Side-chain swaps in an antibody against an MSS4-like protein

The target is the putative guanine nucleotide exchange factor MSS4-like from Penaeus.

Target sequence: MADTNCLVREGQNSCVVKCIHCESRVLSPQSATFLSQSHALPTPTQPKDQPSPNTEDLGEWWVVDDMFTFDNIGFSHTVGSTKYLVCADCERGPVGWHDNTTKKSYVALARVKHT

Starting antibody Fv, with the heavy and light chains each numbered sequentially: VH: QVQLQESGPGLVKPSETLSLTCTVSGGSITLEGLSWGWIRQPPGKGLEWIGSIDGEGRTYYNPSLKSRVTISVDTSKNQFSLKMNSMTAADTAVYYCARSQSFPDDDDDGLRIRAFRYWGQGTLVTVSS VL: QSALTQPPSVSGAPGQRVAISCTGSSANVELSKHGHWYQQLPRTAPKLLIYGTTNRASGVPDRFSGSQSGTSASLVITGLQPEDEADYFCQSNDISLNAVVFGTGTKVTVL

Backbone model:
């Protein structure tokens, strides 16, 4: 697994971004902007009986300005102004989040595969 | 990987109703952000979009066909279907089902159907006595 | 009725460059961000080549590229290969019709 510095070139993803589970292509090279910022994302495994999801603070994101940039992405659910992103082919995630106010999307580097 | 397969009759009599079904495997048809379309191609001619349905059940129809087209979803079977009334010889075509993306949260009043990334193999429907 | 206009045919020798235009009949067609291109080999379903006017779909060779200018989009094939002989269709949205529209189609012949 490459260091983050190897994945970022001129502020953009240097590699193809893929789903970890089914390897469906999520983003082409040079299609997203790197962001270092702490933000909570629900964990992939959620307690069945809990009303609130467990979350994980993640610090590195691929920022996508237009949903059309994604090759394969879908929304799992909406909480307030946030929609959570999943792989459109296998529905696993969340791999990131979408801000309905700014219309920007954020894909966590830790939740995807780079090739 | 998502796969789509059309099924239905290959021959329809004039004035009758066409009924086609697309079976989707490798993904759920109710996932928000996806849309499911029907596109046809008369032999030797170009592509014509018939209509689409999104994961929330919202339908979009080609205005020239809207009066005789219904697209619906059967979530229990992971299928979506096309019904087209009053078939004529001009409706003879290969009918494709396909998956696109449609993001319902934008502020636009207009249609936001994106590229069709996955297609079925197509089924020829001939309208003949 | 609205359709995207394409040349009926283009041809080139192996290794050459060919370009296919796709032009909206009115300003209501969104080719600048929503131009898509498909390759269709004989008796097969269309295959997505270019989406969002400039992005190559997975598995599409580098010799295929897309661009836009005004109300037109273009598909360019460089290093033309015999297997590129096919029909090519563009797609976009027509805002005024609230409809998906396809181009009239272009047959590429490899000489």
């Amino acid at each position: 697994m490459a260091d983050t510095n190897c994945l970022v070139r001129e502020g953009q993803n240097s590699c193809v971004v893929k789903c970890i589970h089914c390897e469906s292509r999520v983003l082409s090279p040079q299609s997203a902007t790197f962001l270092s910022q702490s933000h909570a994302l629900p964990t992939p495994t959620q307690p069945k009986d809990q009303p609130s999801p467990n979350t994980e603070d993640l610090g590195e994101w691929w920022v996508v300005d237009d949903m059309f940039t994604f090759d394969n992405i879908g929304f799992s659910h909406t909480v307030g102004s946030t929609k959570y992103l999943v792989c459109a082919d296998c529905e696993r995630g969340p791999v990131g989040w979408h801000d309905n106010t700014t219309k920007k999307s954020y894909v966590a580097l830790a939740r995807v595969k780079h090739t | 990987q998502v796969q789509l397969q059309e099924s239905g009759p290959g021959l329809v009599k004039p004035s009758e109703t066409l009924s086609l079904t697309c079976t989707v495997s490798g993904g759920s048809i109710t996932l928000e952000g996806l849309s499911w379309g029907w596109i046809r191609q008369p032999p030797g001619k170009g592509l014509e979009w018939i209509g689409s349905i999104d994961g929330e059940g919202r339908t979009y129809y080609n205005p020239s066909l809207k009066s005789r087209v219904t697209i619906s979803v059967d979530t229990s079977k992971n299928q979506f279907s096309l019904k087209m009334n009053s078939m004529t010889a001009a409706d003879t075509a290969v009918y494709y089902c396909a998956r696109s993306q449609s993001f319902p949260d934008d502020d636009d009043d207009g249609l936001r159907i994106r590229a069709f990334r996955y297609w079925g193999q197509g089924t020829l429907v001939t309208v003949s006595s | 009725q609205s359709a995207l206009t394409q040349p009926p045919s283009v041809s080139g020798a192996p290794g050459q460059r060919v370009a296919i235009s796709c032009t909206g009949s009115s300003a209501n067609v969104e080719l600048s961000k929503h131009g898509h291109w498909y390759q269709q080999l004989p008796r097969t379903a269309p295959k997505l080549l270019i989406y969002g006017t400039t992005n190559r779909a997975s598995g599409v060779p580098d010799r295929f590229s897309g661009s836009q200018s005004g109300t037109s989009a273009s598909l360019v094939i460089t290093g033309l290969q015999p297997e590129d002989e096919a029909d090519y269709f563009c797609q976009s949205n027509d805002i005024s019709l609230n409809a998906v529209v396809f181009g009239t189609g272009t047959k590429v012949t490899v000489l």

All structures and binding changes described here are computed by a model, and none is measured.

The first mutant is heavy R117N with light N55F, and its predicted effect is positive. In CDR-H3, heavy R117 forms a salt bridge with target D71 and a hydrogen bond to the backbone of target F70. The shorter asparagine trades these for a hydrogen bond to target N72. In CDR-L2, light F55 lays its ring against target S28 and S31, where the old asparagine has no lasting contact. Either swap could account for the gain, and both go into the parent sequence.

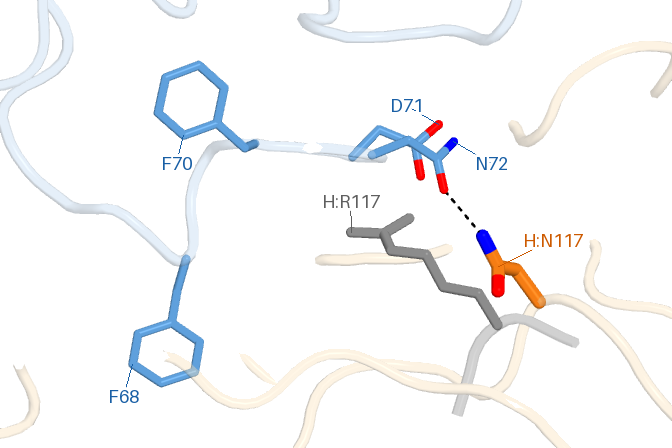
Heavy R117N beside target F68, F70, D71 and N72, with the old side chain in gray, the new one in orange and the target in blue. Throughout, dashed lines are the polar contacts of just the one model drawn; the text goes by what most predictions agree on, which may be fewer bonds.

Heavy R112K with light A57G is predicted to be neutral. The arginine rests against target F68, which the lysine only grazes, while light residue 57 brushes target R25 in either form. A salt bridge also appears between heavy D105 and target K103, with no net benefit. The parent sequence stays as it is.

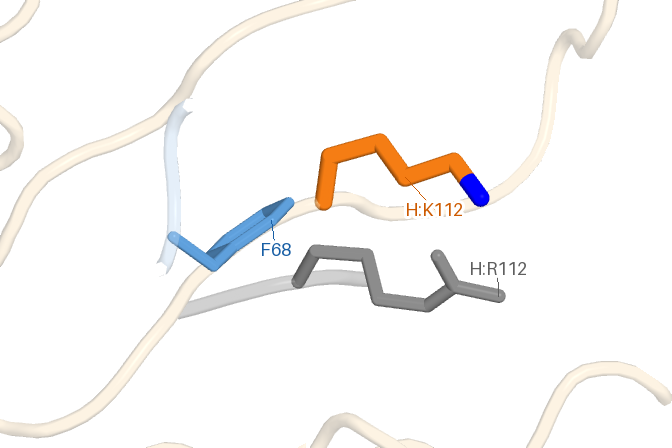
Heavy R112K next to target F68.

With heavy Y118L and light A57V, the modelled interface deteriorates sharply. Heavy Y118 lies against target D89 and hydrogen bonds to it, whereas leucine has no polar group to offer a carboxylate and loses the contact. Heavy R99 and N117 also let go of target N72. Light V57 gives up only a faint touch on target R25, so the tyrosine is the likelier cause.

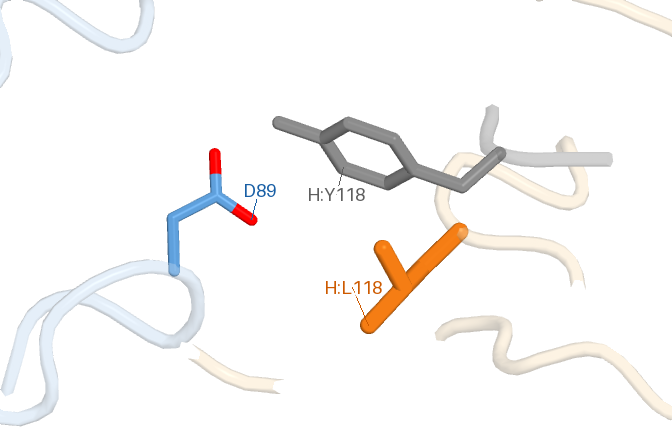
Heavy Y118L with target D89.

Heavy Q101V/D107E with light F55N is predicted to impair binding severely. The glutamine hydrogen bonds to the backbone of target I73, something a valine side chain cannot do. Returning light F55 to asparagine removes the ring from target S28 and S31, and nearby light Y51 and R56 lose their hydrogen bonds to target S28 and R25. Heavy residue 107 stays clear of the target throughout, which points to the other two swaps.

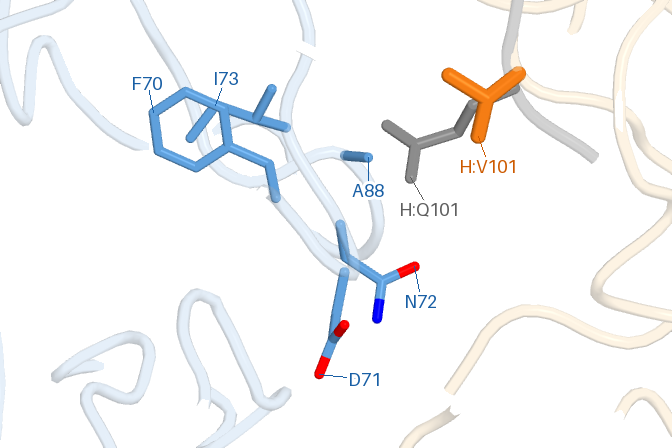
Heavy Q101V among target F70, D71, N72, I73 and A88.

Next is heavy P104E/N117R, which is inferior by the score. The restored arginine regains its salt bridge with target D71 at the expense of the hydrogen bond to target N72. That suggests asparagine suits this spot better. However, although neither residue at heavy 104 holds on to the target, removing a proline can loosen a loop and may share the blame.

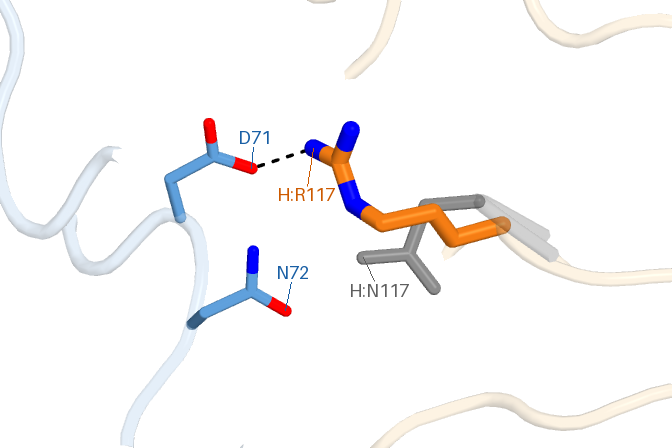
Heavy N117R near target D71 and N72.

For heavy R99K/D107N, the predicted effect is strongly negative. In the parent sequence, heavy R99 pairs with target D89 and also hydrogen bonds to target N72 and the backbone of target A88. Lysine keeps only the salt bridge. Since heavy residue 107 again makes no contact, the site probably needs arginine's broad guanidinium group, which can serve several partners at once.

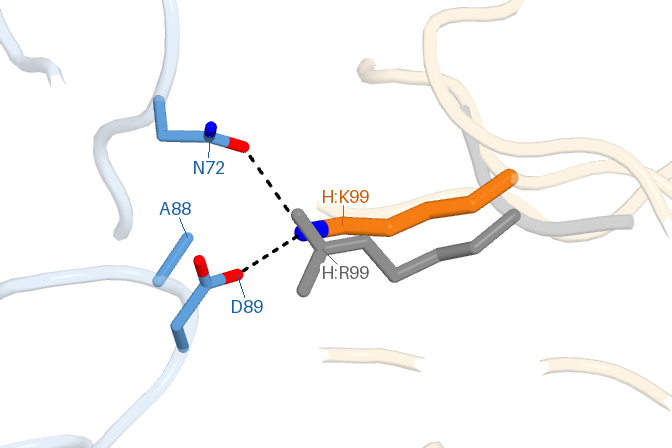
Heavy R99K with target N72, A88 and D89.

The mutant heavy P104N/Y118D is predicted to be highly deleterious. Aspartate loses the tyrosine's hold on target D89 and brings a like charge into its neighborhood. Heavy R99 also releases the target A88 backbone, and heavy F103 leaves target F68. Residue 104 of the heavy chain remains out of contact, and new links from heavy D105 and D106 to target K103 and N100 do not make up the loss.

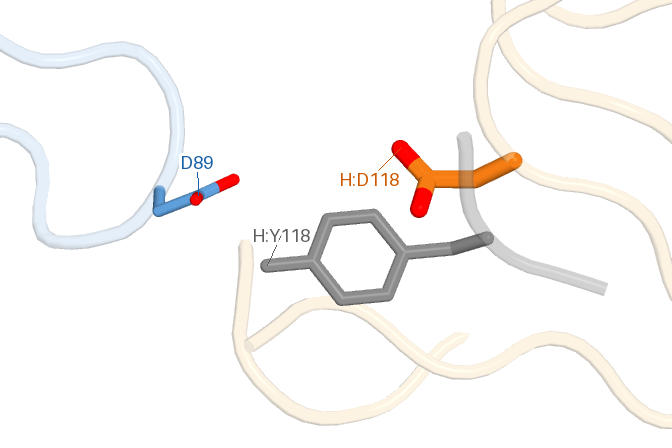
Heavy Y118D alongside target D89.

Heavy E32W with light H34I/R56D is far inferior by the score. In CDR-H1, heavy E32 sits against target F75, shares a backbone hydrogen bond with it, and forms a salt bridge with target K83. Tryptophan preserves the F75 contacts but cannot supply the charge. Light I34 loses the histidine's contact with target F68, while light D56 keeps the backbone bond to target R25. The losses at K83 and F68 may both matter.

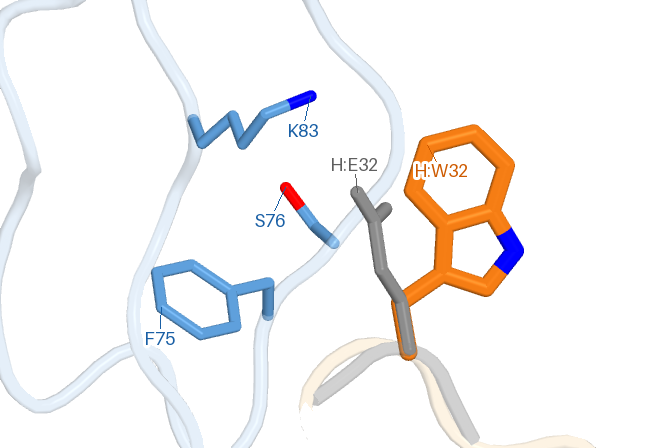
Heavy E32W beside target F75, S76 and K83.

Combining heavy S28E/D105V with light A57D has a strongly negative predicted effect. In the parent sequence, the backbone of heavy S28 hydrogen bonds to target E91, and the other two positions merely skim target K103 and R25. The model cannot place this mutant on the target reliably, so there are no new contacts to compare. Repulsion between the new glutamate and target E91 is plausible, but only a guess.

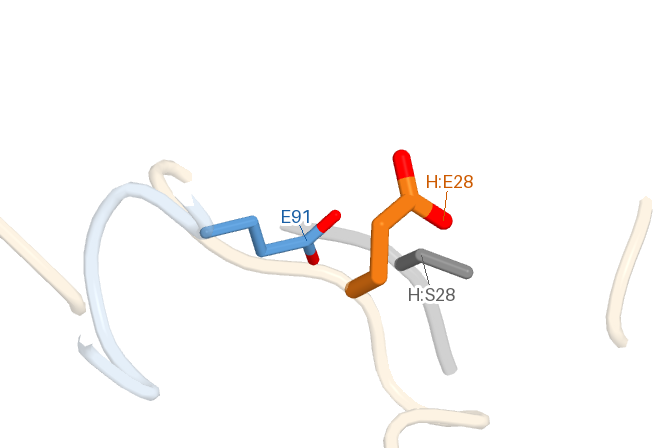
Heavy S28E with target E91.

The modelled interface deteriorates greatly with heavy G27R/E32H and light F55L. Heavy R27 reaches target D89 and C90 and hydrogen bonds to the D89 backbone, well beyond the glycine's slight contact with target E91. But histidine, like tryptophan, keeps target F75 and drops the salt bridge to target K83. Light L55 touches target T69 in place of S28 and S31. These losses apparently outweigh what the arginine adds.

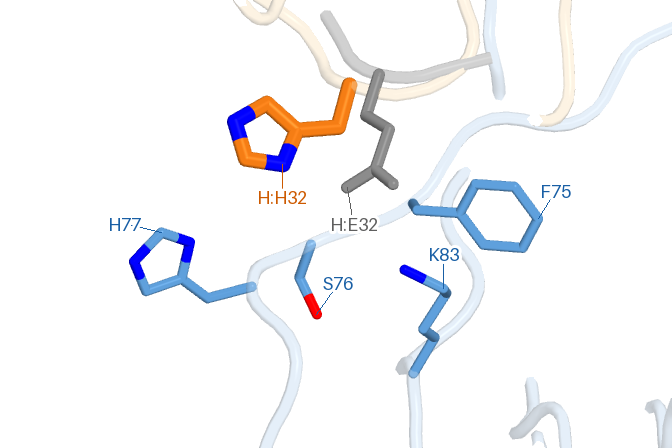
Heavy E32H near target F75, S76, H77 and K83.

Heavy R99I/R114A is predicted to weaken binding greatly. Isoleucine loses everything that heavy R99 does at target N72, A88 and D89. Heavy A114 still touches target F68, but lacks the arginine's hydrogen bonds to the backbone of target F68 and F70. The effects cannot be separated here, although the lysine mutant already suggests that heavy position 99 is hard to change.

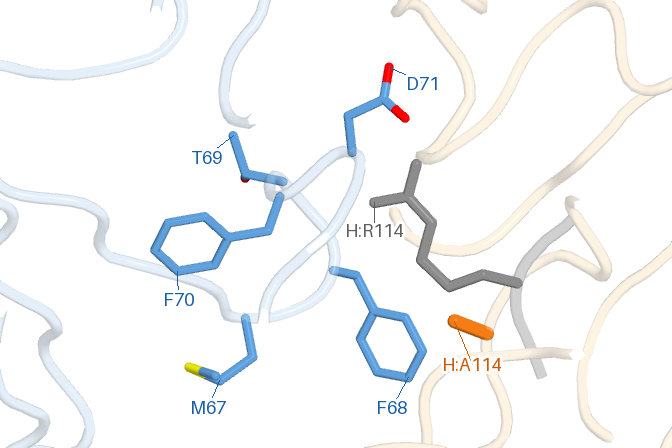
Heavy R114A with target M67, F68, T69, F70 and D71.

Heavy R112L with light R56L leaves predicted binding essentially unchanged. Heavy L112 leans on target F68 as the arginine does, and light L56 keeps the hydrogen bond to target R25 because it comes from the main chain. Neither contact seems to need a positive charge. With no gain, neither swap is carried forward.

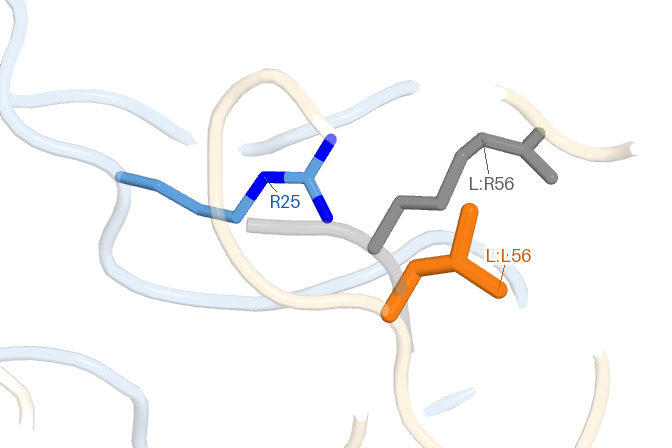
Light R56L next to target R25.

Three CDR-H1 swaps, heavy L31N/E32G/L34V, are together predicted to be very deleterious. Heavy L31 makes nonpolar contact with target A88 and E91. Asparagine stays against E91 but meets A88 through a hydrogen bond to its backbone. Glycine loses the salt bridge to target K83 and the backbone pairing with target F75, and valine loses a slight touch on target A88. Contacts in CDR-H3 rearrange too, so trimming this loop may unsettle its neighbor.

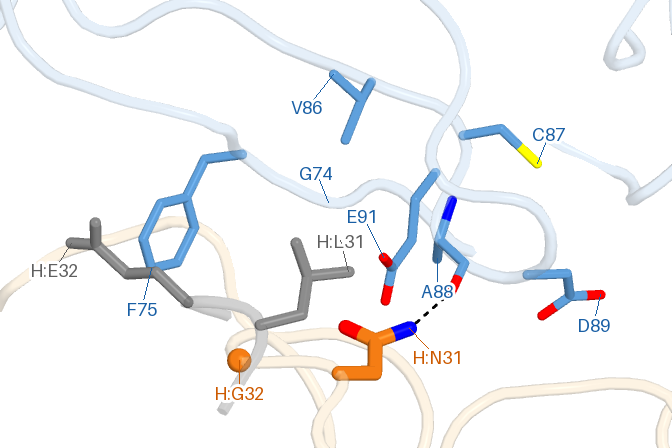
Heavy L31N and E32G with target G74, F75, V86, C87, A88, D89 and E91.

Heavy E32A/Y118H with light Y51K is predicted to impair binding. Alanine keeps the target F75 contacts without reaching target K83, and heavy H118 bonds to target N72 instead of D89. Light Y51, a framework residue, hydrogen bonds to target S28 and rests on target D71. Lysine exchanges this for a salt bridge with D71, contact with target F68, and bonds to the F68 and F70 backbone. These may cushion the other losses, but the mutant still trails the parent sequence.

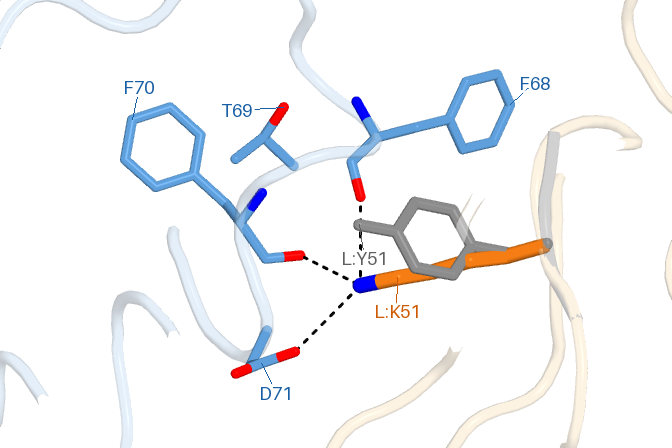
Light Y51K with target F68, T69, F70 and D71, the old binder overlaid on the new pose.

The predicted effect of heavy L34I/Y118K is neutral. Lysine replaces the tyrosine's hydrogen bond to target D89 with a salt bridge, and isoleucine sits more closely against target A88 than leucine does. Leucine, aspartate and histidine at heavy 118 all lose D89 and all occur in poorer mutants, so engaging this carboxylate seems to count for more than having a ring. The parent sequence is retained.

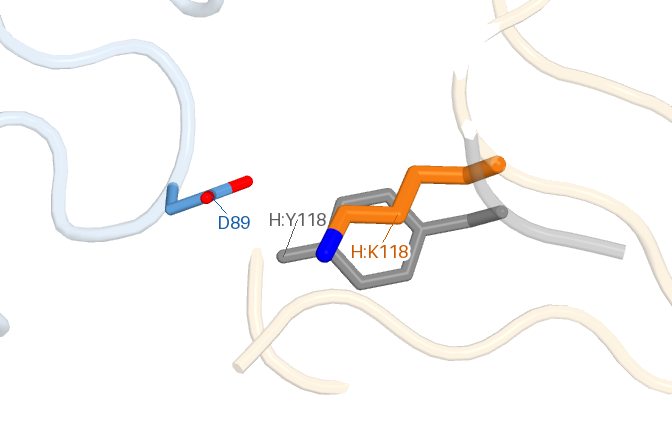
Heavy Y118K beside target D89.

Heavy S28G/D105E with light Y51E is inferior by the score. Heavy G28 keeps the backbone bond to target E91, and heavy E105 loses only a marginal contact with target K103. The larger change is at light 51, where glutamate gives up target S28 and D71 and just brushes target F68. An acid is probably a poor neighbor for D71.

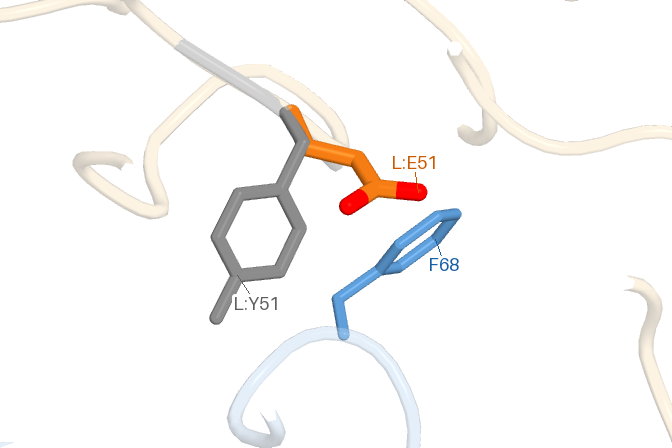
Light Y51E near target F68, with the old binder superimposed on the new pose.

Heavy D106E/R114S with light H34Y is predicted to improve binding. Light Y34 keeps the histidine's contact with target F68 and extends to target D66, lying against it and forming a hydrogen bond. Heavy S114 stays on F68 without the arginine's bonds to the target backbone, while heavy Q101 picks up one to target F70. Heavy E106 comes just within reach of target N100. The tyrosine is an appealing explanation, though no mutant isolates it, and all three swaps are kept.

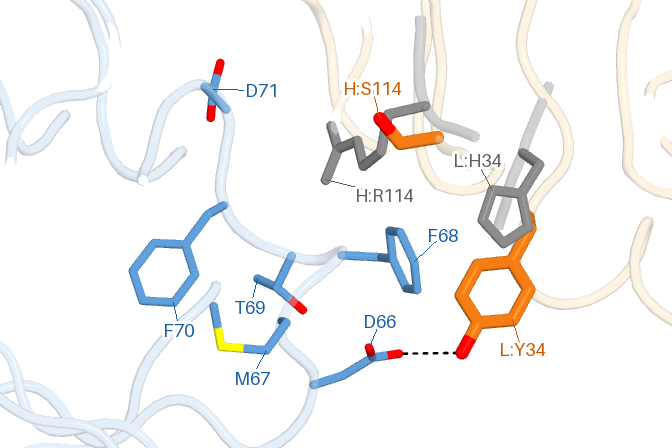
Heavy R114S and light H34Y with target D66, M67, F68, T69, F70 and D71.

The best design overall therefore carries heavy D106E/R114S/N117 in CDR-H3, that asparagine coming from R117N, together with light H34Y/N55F. It is far superior to the start by the score, and its interface is modelled with confidence.

Final sequence: VH: QVQLQESGPGLVKPSETLSLTCTVSGGSITLEGLSWGWIRQPPGKGLEWIGSIDGEGRTYYNPSLKSRVTISVDTSKNQFSLKMNSMTAADTAVYYCARSQSFPDEDDDGLRISAFNYWGQGTLVTVSS VL: QSALTQPPSVSGAPGQRVAISCTGSSANVELSKYGHWYQQLPRTAPKLLIYGTTFRASGVPDRFSGSQSGTSASLVITGLQPEDEADYFCQSNDISLNAVVFGTGTKVTVL

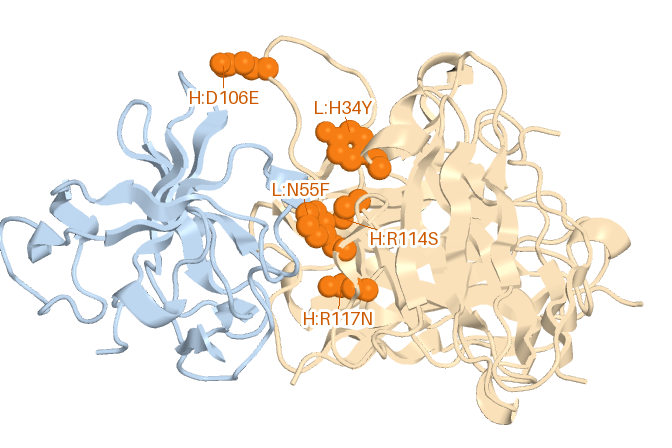
The final complex, with the target in pale blue, the binder in pale orange and the side chains that differ from the start as orange spheres.

The predictions favor a binder that meets this target's charged residues with well-placed partners: arginine at heavy 99 for target D89 and N72, tyrosine or lysine at heavy 118 for D89, and glutamate at heavy 32 for target K83, with its backbone paired to target F75. Neutral hydrogen bonders suit the stretch from target F70 to I73, namely glutamine at heavy 101 and asparagine at heavy 117.

Nonpolar and aromatic side chains supply the rest. Heavy L31 covers target G74, V86 and A88, and heavy F103 covers target M67, F68, I73 and F75. In the light chain, the model prefers tyrosine at 34 for target D66 and F68, tyrosine at 51 for target S28 and D71, and phenylalanine at 55 for target S28, S31 and T69. Arginine appears dispensable at heavy 112 and 114 and at light 56.

The predictions argue against replacing heavy R99, even with lysine, against removing the charge at heavy 32 or the polar contacts at heavy 101 and 118, and against placing acids near target D71, D89 or perhaps E91. Because every mutant combines swaps, each of these preferences is an inference.